The target is the bacterial endoribonuclease YbeY.

Target sequence: MTRPIVLHHTPGCGTAAEADAAVRALAGAMDALGIDAAAEVALVLTDDAELRRLNLAFRGLDKPTDVLSFPSDPDDLPPGEPPYLGDIVISVAYAAAGAAQAGHPLARELCLLAVHGLLHLVGHEDASEAGAEAMRRLEVELGVRAAEDG

Starting minibinder: MTKEEQAEKAKAALEAVLEKKNIRGVVVYAEIPDKDGVLKIHLKGGISSELLKYYIERLEEILAE

Predicted starting complex, target first:
């Protein structure tokens, strides 16, 4: 059984194996969260230039970011179509820098960012301290974030 | 094909997707030089209308110079 995850993979932005790992982590997270099996999500792997432009266009912030989520407008689809959750857009170059800082492989960072973006699409927020903590706990439970206890 | 012809072709394809509400049927591949680098559009399958509109605006900016 295959989750409807659409991968938009810009050439030069990570390997196929790294992209596949992120897709599998996203699929696993969707299963664990009980998301409708027919619900579609797009994962876009692109570069810093694109994320910077999107961040400016949609958030008014002309600065780099690692991941942005774009929830679907229900009015975008004819009635009776399966749900479309939205798009998760990742800068692979920014993720690579974050992976190096954290001391783990790029593939692992992409898995974390893909699931983080999914949590935003389904209504989680990390603007508040409580929201950020709840999201980190979910990311640990979903297997994409290391637990902090020693 | 010129930069302008590529941008016009890509823009028309994306506009057709929005007009027909066929966001799951996008097929657009374009790499178009711009003053800030290269606009890379590699889309096959579903994408949100927000990102479609964003790419259309980027292509309009390129066409307007």

All structures and binding outcomes here are computed predictions, not measurements.

Problem. The first trial is G46S/R58H. Binder Gly46 hydrogen-bonds through its backbone to target His8, and binder Arg58 rests against the like-charged target Arg53. Should this variant be predicted to bind worse than the incumbent, here the starting design?

Solution. Yes, far worse. No reliable pose emerges, so neither mutation can be singled out.

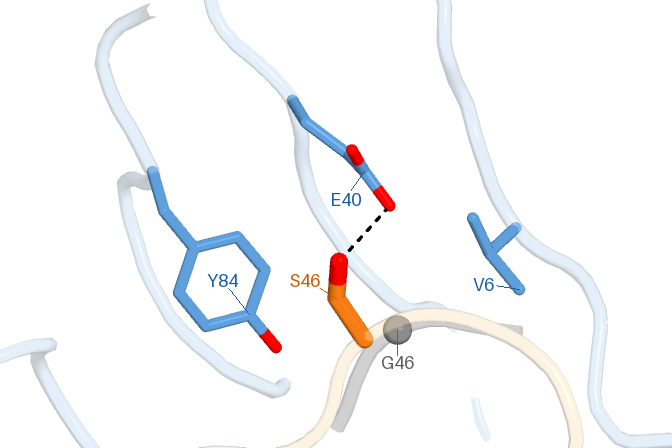
G46S near target Val6, Glu40 and Tyr84, with the old side chain gray, the new orange and target residues blue. Throughout, dashed lines are the polar contacts of just the one model drawn; the text follows the consensus of the predictions, so the two can differ.

Problem. Consider G46P/E50Q. Binder Gly46 bonds to target His8, and binder Glu50 lies against target Phe58. Is the binder likely to become stickier?

Solution. Yes, it is predicted stickier and becomes the incumbent. Pro46 keeps the backbone bond and nestles against target Val6, Glu40 and Tyr84. Gln50 adds target Phe70 and a hydrogen bond to the Pro71 backbone. The proline ring and a neutral amide probably suit these partly aromatic surfaces, outweighing contacts lost by binder Arg24 and Ser48.

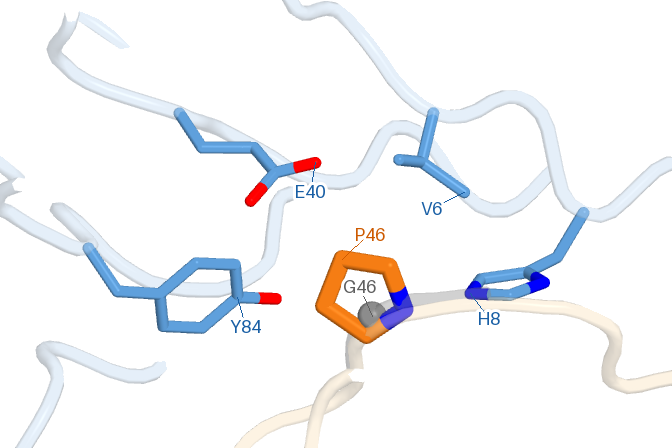
G46P with target Val6, His8, Glu40 and Tyr84.

Problem. In E31V/Y55N, binder Glu31 only grazes target Pro11, and binder Tyr55 target Glu50. Is the interaction likely to be reinforced?

Solution. No, it is predicted to be severely undermined, with no trustworthy pose. Such faint contacts do not explain this.

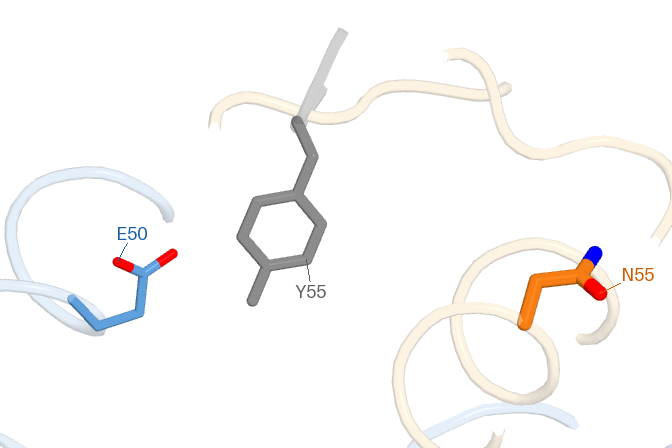
Y55N near target Glu50, overlaid on the earlier pose.

Problem. Take G37A/Y54L. Binder Gly37 has no steady contact, while binder Tyr54 hydrogen-bonds to target Glu50 and leans on target Leu54, Ala57 and Phe58. Is affinity expected to increase?

Solution. No, a large decrease is expected, and placement is uncertain. Leucine lacks tyrosine's ring and hydroxyl, though alanine might also strain the loop.

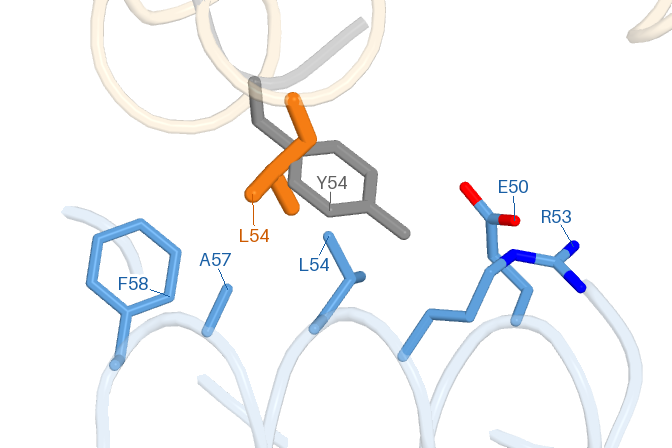
Y54L with target Glu50, Arg53, Leu54, Ala57 and Phe58.

Problem. In K21L/N22G, binder Lys21 brushes target Asp75, Asp76 and Pro78, and binder Asn22 has no lasting partner. Should we predict worse binding?

Solution. Yes, far worse, without a dependable pose. Removing a positive charge beside two aspartates may cost more than the light contact suggests.

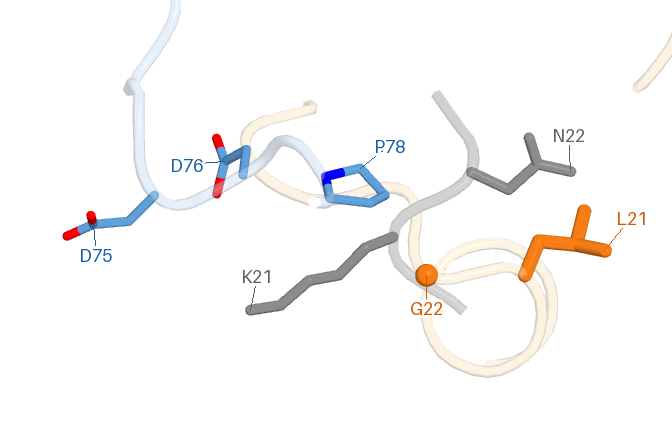
K21L/N22G near target Asp75, Asp76 and Pro78, overlaid on the earlier pose.

Problem. K21L/Y54F changes the same binder lysine and the tyrosine that bonds to target Glu50. Is the binder likely to be stickier?

Solution. No, it is predicted to be much less sticky, with no settled pose. Phenylalanine cannot make that hydrogen bond, but K21L could equally be responsible.

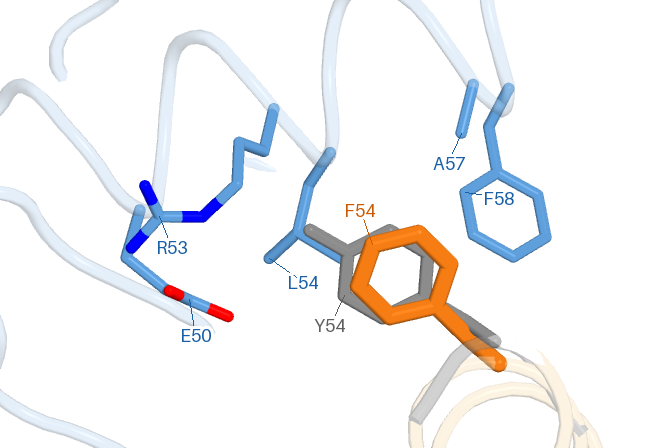
Y54F with target Glu50, Arg53, Leu54, Ala57 and Phe58.

Problem. K21L/S49R replaces binder Lys21 and Ser49, which respectively skim and hydrogen-bond to target Asp76. Is reinforcement likely?

Solution. No, the predicted interaction is badly undermined and the pose unreliable. Disturbing two neighbours of one acidic loop may be too much.

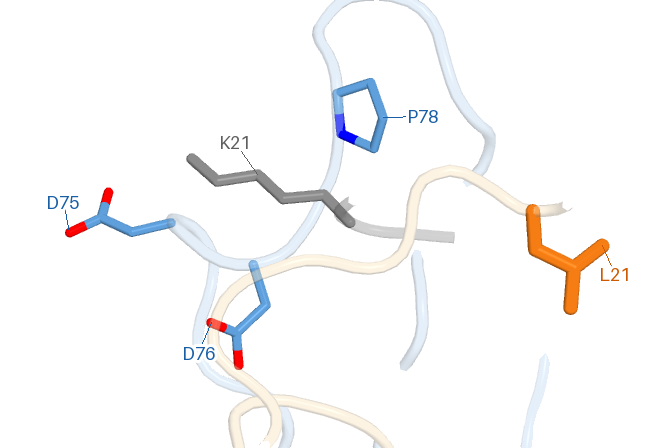
K21L near target Asp75, Asp76 and Pro78, overlaid on the earlier pose.

Problem. Now try K44S/P46T. Both binder residues make backbone bonds to target His8, and Pro46 also touches target Val6, Glu40 and Tyr84. Is higher affinity expected?

Solution. Yes, an increase is expected, and this becomes the incumbent. Both backbone bonds survive. Thr46 gives up Val6 but stays against target Glu40 and Tyr84, and hydrogen-bonds to Glu40. Elsewhere, binder Asn22 reaches target Pro78, binder Ile23 pairs backbones with target Asp76, and binder His42 meets target Thr10. Threonine's mix of hydroxyl and methyl plausibly suits an acid beside an aromatic ring, though Ser44 may share the credit.

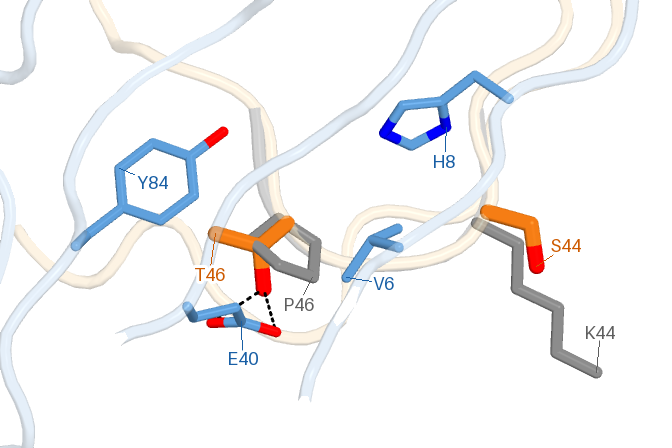
K44S/P46T with target Val6, His8, Glu40 and Tyr84.

Problem. K21L/S49R is applied to this incumbent, where binder Lys21 skims target Asp76, Leu77 and Pro78, and binder Ser49 bonds to Asp76 through both backbone and side chain. Should predicted binding be worse?

Solution. Yes, far worse, again with no credible pose. The changes at binder positions 44 and 46 apparently cannot compensate.

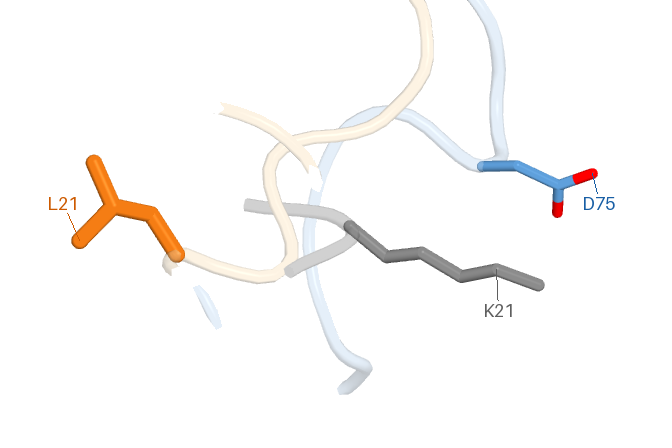
K21L near target Asp75, overlaid on the earlier pose.

Problem. K21L/G25D pairs the mutation beside the target's Asp76 loop with one at binder Gly25, which has no stable contact. Is a stickier binder likely?

Solution. No, a far less sticky one is predicted, its position unresolved. Both mutations make the binder more negative, which may sit poorly with this acidic surface.

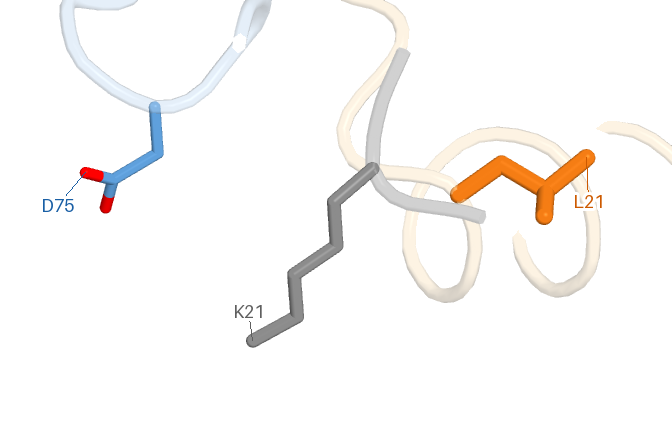
K21L beside target Asp75, overlaid on the earlier pose.

Problem. K21L/T46P alters the lightly touching binder Lys21 along with binder Thr46, which engages target His8, Glu40 and Tyr84. Is the interaction likely to be reinforced?

Solution. No, it is predicted to weaken greatly, without a convincing pose. Proline was accommodated before, so suspicion falls on K21L, although that mutation is never tested alone.

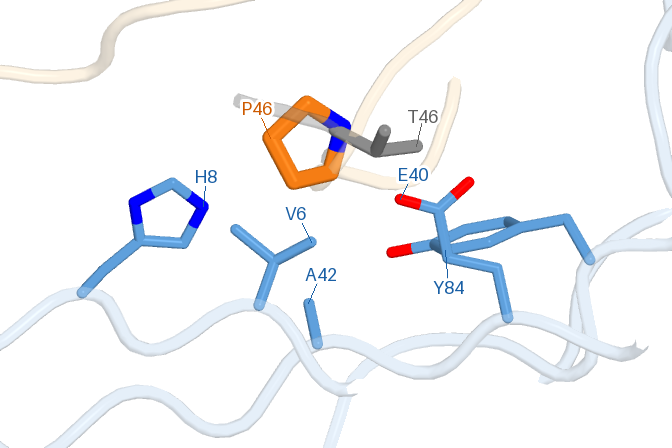
T46P with target Val6, His8, Glu40, Ala42 and Tyr84.

Problem. G25D/T46P changes the binder's unengaged Gly25 and the threonine bonded to target Glu40. Is affinity expected to rise?

Solution. No, a large fall is expected. Asp25 finds no steady partner. Pro46 keeps target His8, Glu40 and Tyr84 and regains Val6, but cannot hydrogen-bond to Glu40. That loss may matter, as may taking glycine from a loop.

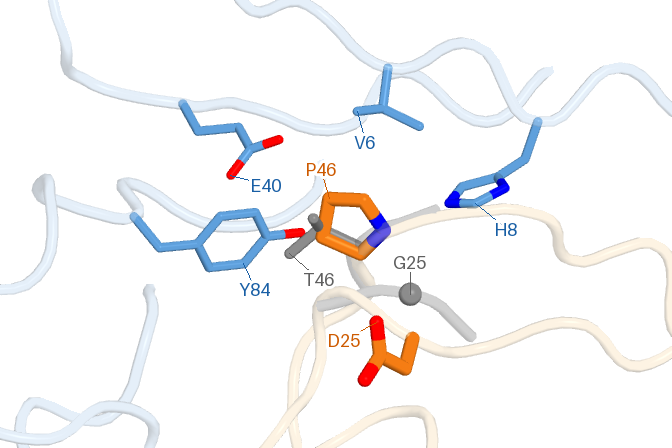
G25D/T46P with target Val6, His8, Glu40 and Tyr84.

Problem. In N22G/T46P, binder Asn22 rests on target Pro78, and binder Thr46 bonds to target His8 and Glu40. Should we predict worse binding than the incumbent's?

Solution. Yes, far worse, and no pose is assured. Losing both the asparagine side chain and the threonine hydroxyl could loosen two separate footholds.

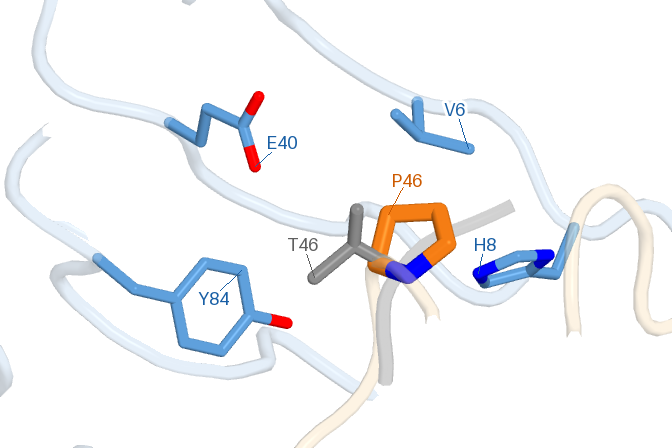
T46P with target Val6, His8, Glu40 and Tyr84.

Problem. N22I/S49R replaces the binder residues that contact target Pro78 and Asp76, respectively. Is the binder likely to be stickier?

Solution. No, it is predicted less sticky. Arg49 forms a salt bridge with target Asp76, but serine's hydrogen bonds go, as does the backbone pairing of binder Ile23 with Asp76. Ile22 hardly reaches target Pro78. A close fit to this loop seems worth more than an added charge pair.

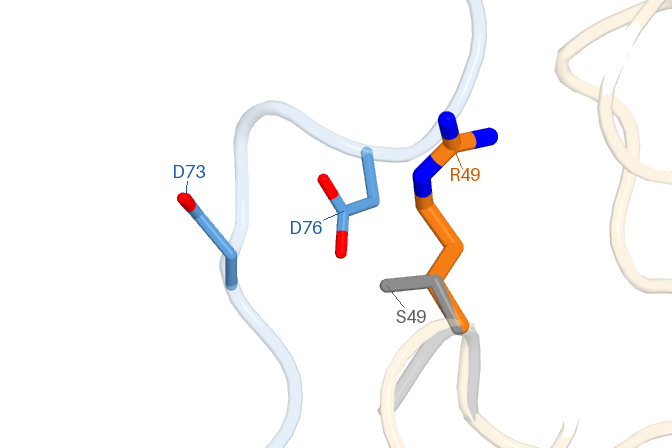
S49R with target Asp73 and Asp76.

Problem. Consider H42Q/T46P. Binder His42 lies against target Thr10 and Pro11, and binder Thr46 against target Glu40 and Tyr84. Is reinforcement likely?

Solution. No, the interaction is predicted to be greatly undermined. Gln42 retains only target Pro11. Pro46 holds target Val6, His8 and Tyr84 but loses Glu40, and binder Lys40 loses a salt bridge to target Asp47. These scattered losses probably add up.

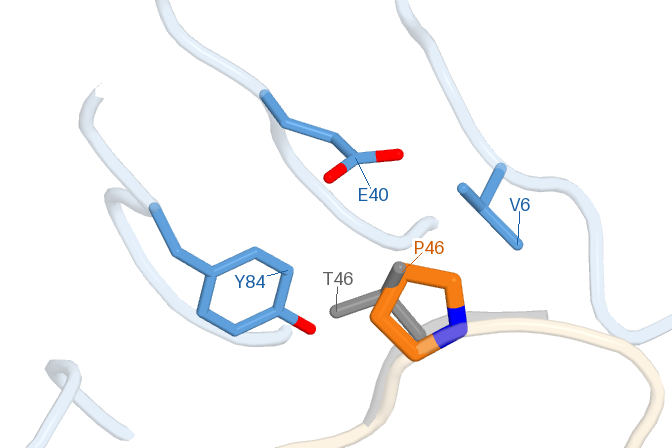
T46P with target Val6, Glu40 and Tyr84.

Problem. Take R24E/Q50R. Binder Arg24 forms salt bridges with target Glu40 and Glu81, touches Leu77 and bonds to the Pro82 backbone. Binder Gln50 meets target Phe58, Phe70 and the Pro71 backbone. Is an increase in affinity expected?

Solution. No, a large decrease is expected. Binder Glu24 faces two like charges, and Arg50 keeps the backbone bond but leaves both phenylalanines. Binder Asn22 and Ile23 lose loop contacts, while binder Ile47 gains target His8. Repulsion and lost packing probably both contribute.

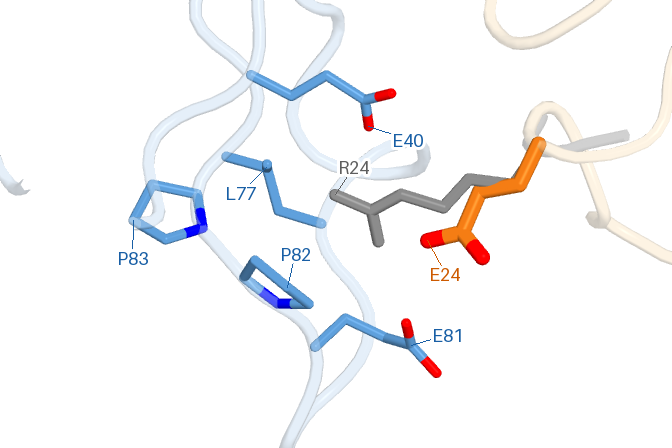
R24E with target Glu40, Leu77, Glu81, Pro82 and Pro83.

The best design carries K44S/G46T/E50Q. Its predicted binding is far better than the start's, and its modelled interface is confident.

Final sequence: MTKEEQAEKAKAALEAVLEKKNIRGVVVYAEIPDKDGVLKIHLSGTISSQLLKYYIERLEEILAE

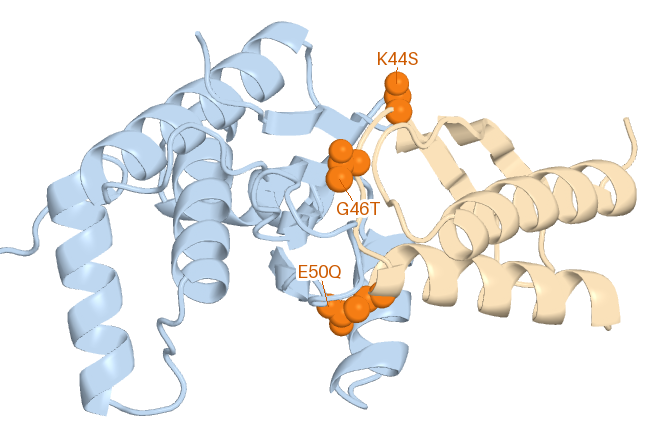
The final complex, target pale blue and binder pale orange, with side chains that differ from the start as orange spheres.

What does YbeY want from a binder? Every trial pairs two mutations, so preferences at single positions are inferences. Along the target's His8 strand, the predictions favor backbone hydrogen bonds from binder positions 44 and 46, with threonine at 46 against target Glu40 and Tyr84. Nearby, they favor binder His42 on target Thr10 and Pro11, and binder Lys40 opposite target Asp47.

At the target's acidic loop, they favor positive side chains at binder positions 21 and 24, Asn22 against target Pro78, and close hydrogen bonding from binder Ile23 and the small Ser49 to target Asp76. Binder Ile47, Ser48 and Leu51, never varied, surround target Asp87. Toward the target's helix, they favor a neutral amide at binder position 50, beside target Phe58 and Phe70, and an aromatic ring with a hydroxyl at binder position 54, bonded to target Glu50.

The predictions argue against leucine at binder position 21, acids at 24 or 25, arginine at 49 or 50, and giving up Thr46 or Tyr54.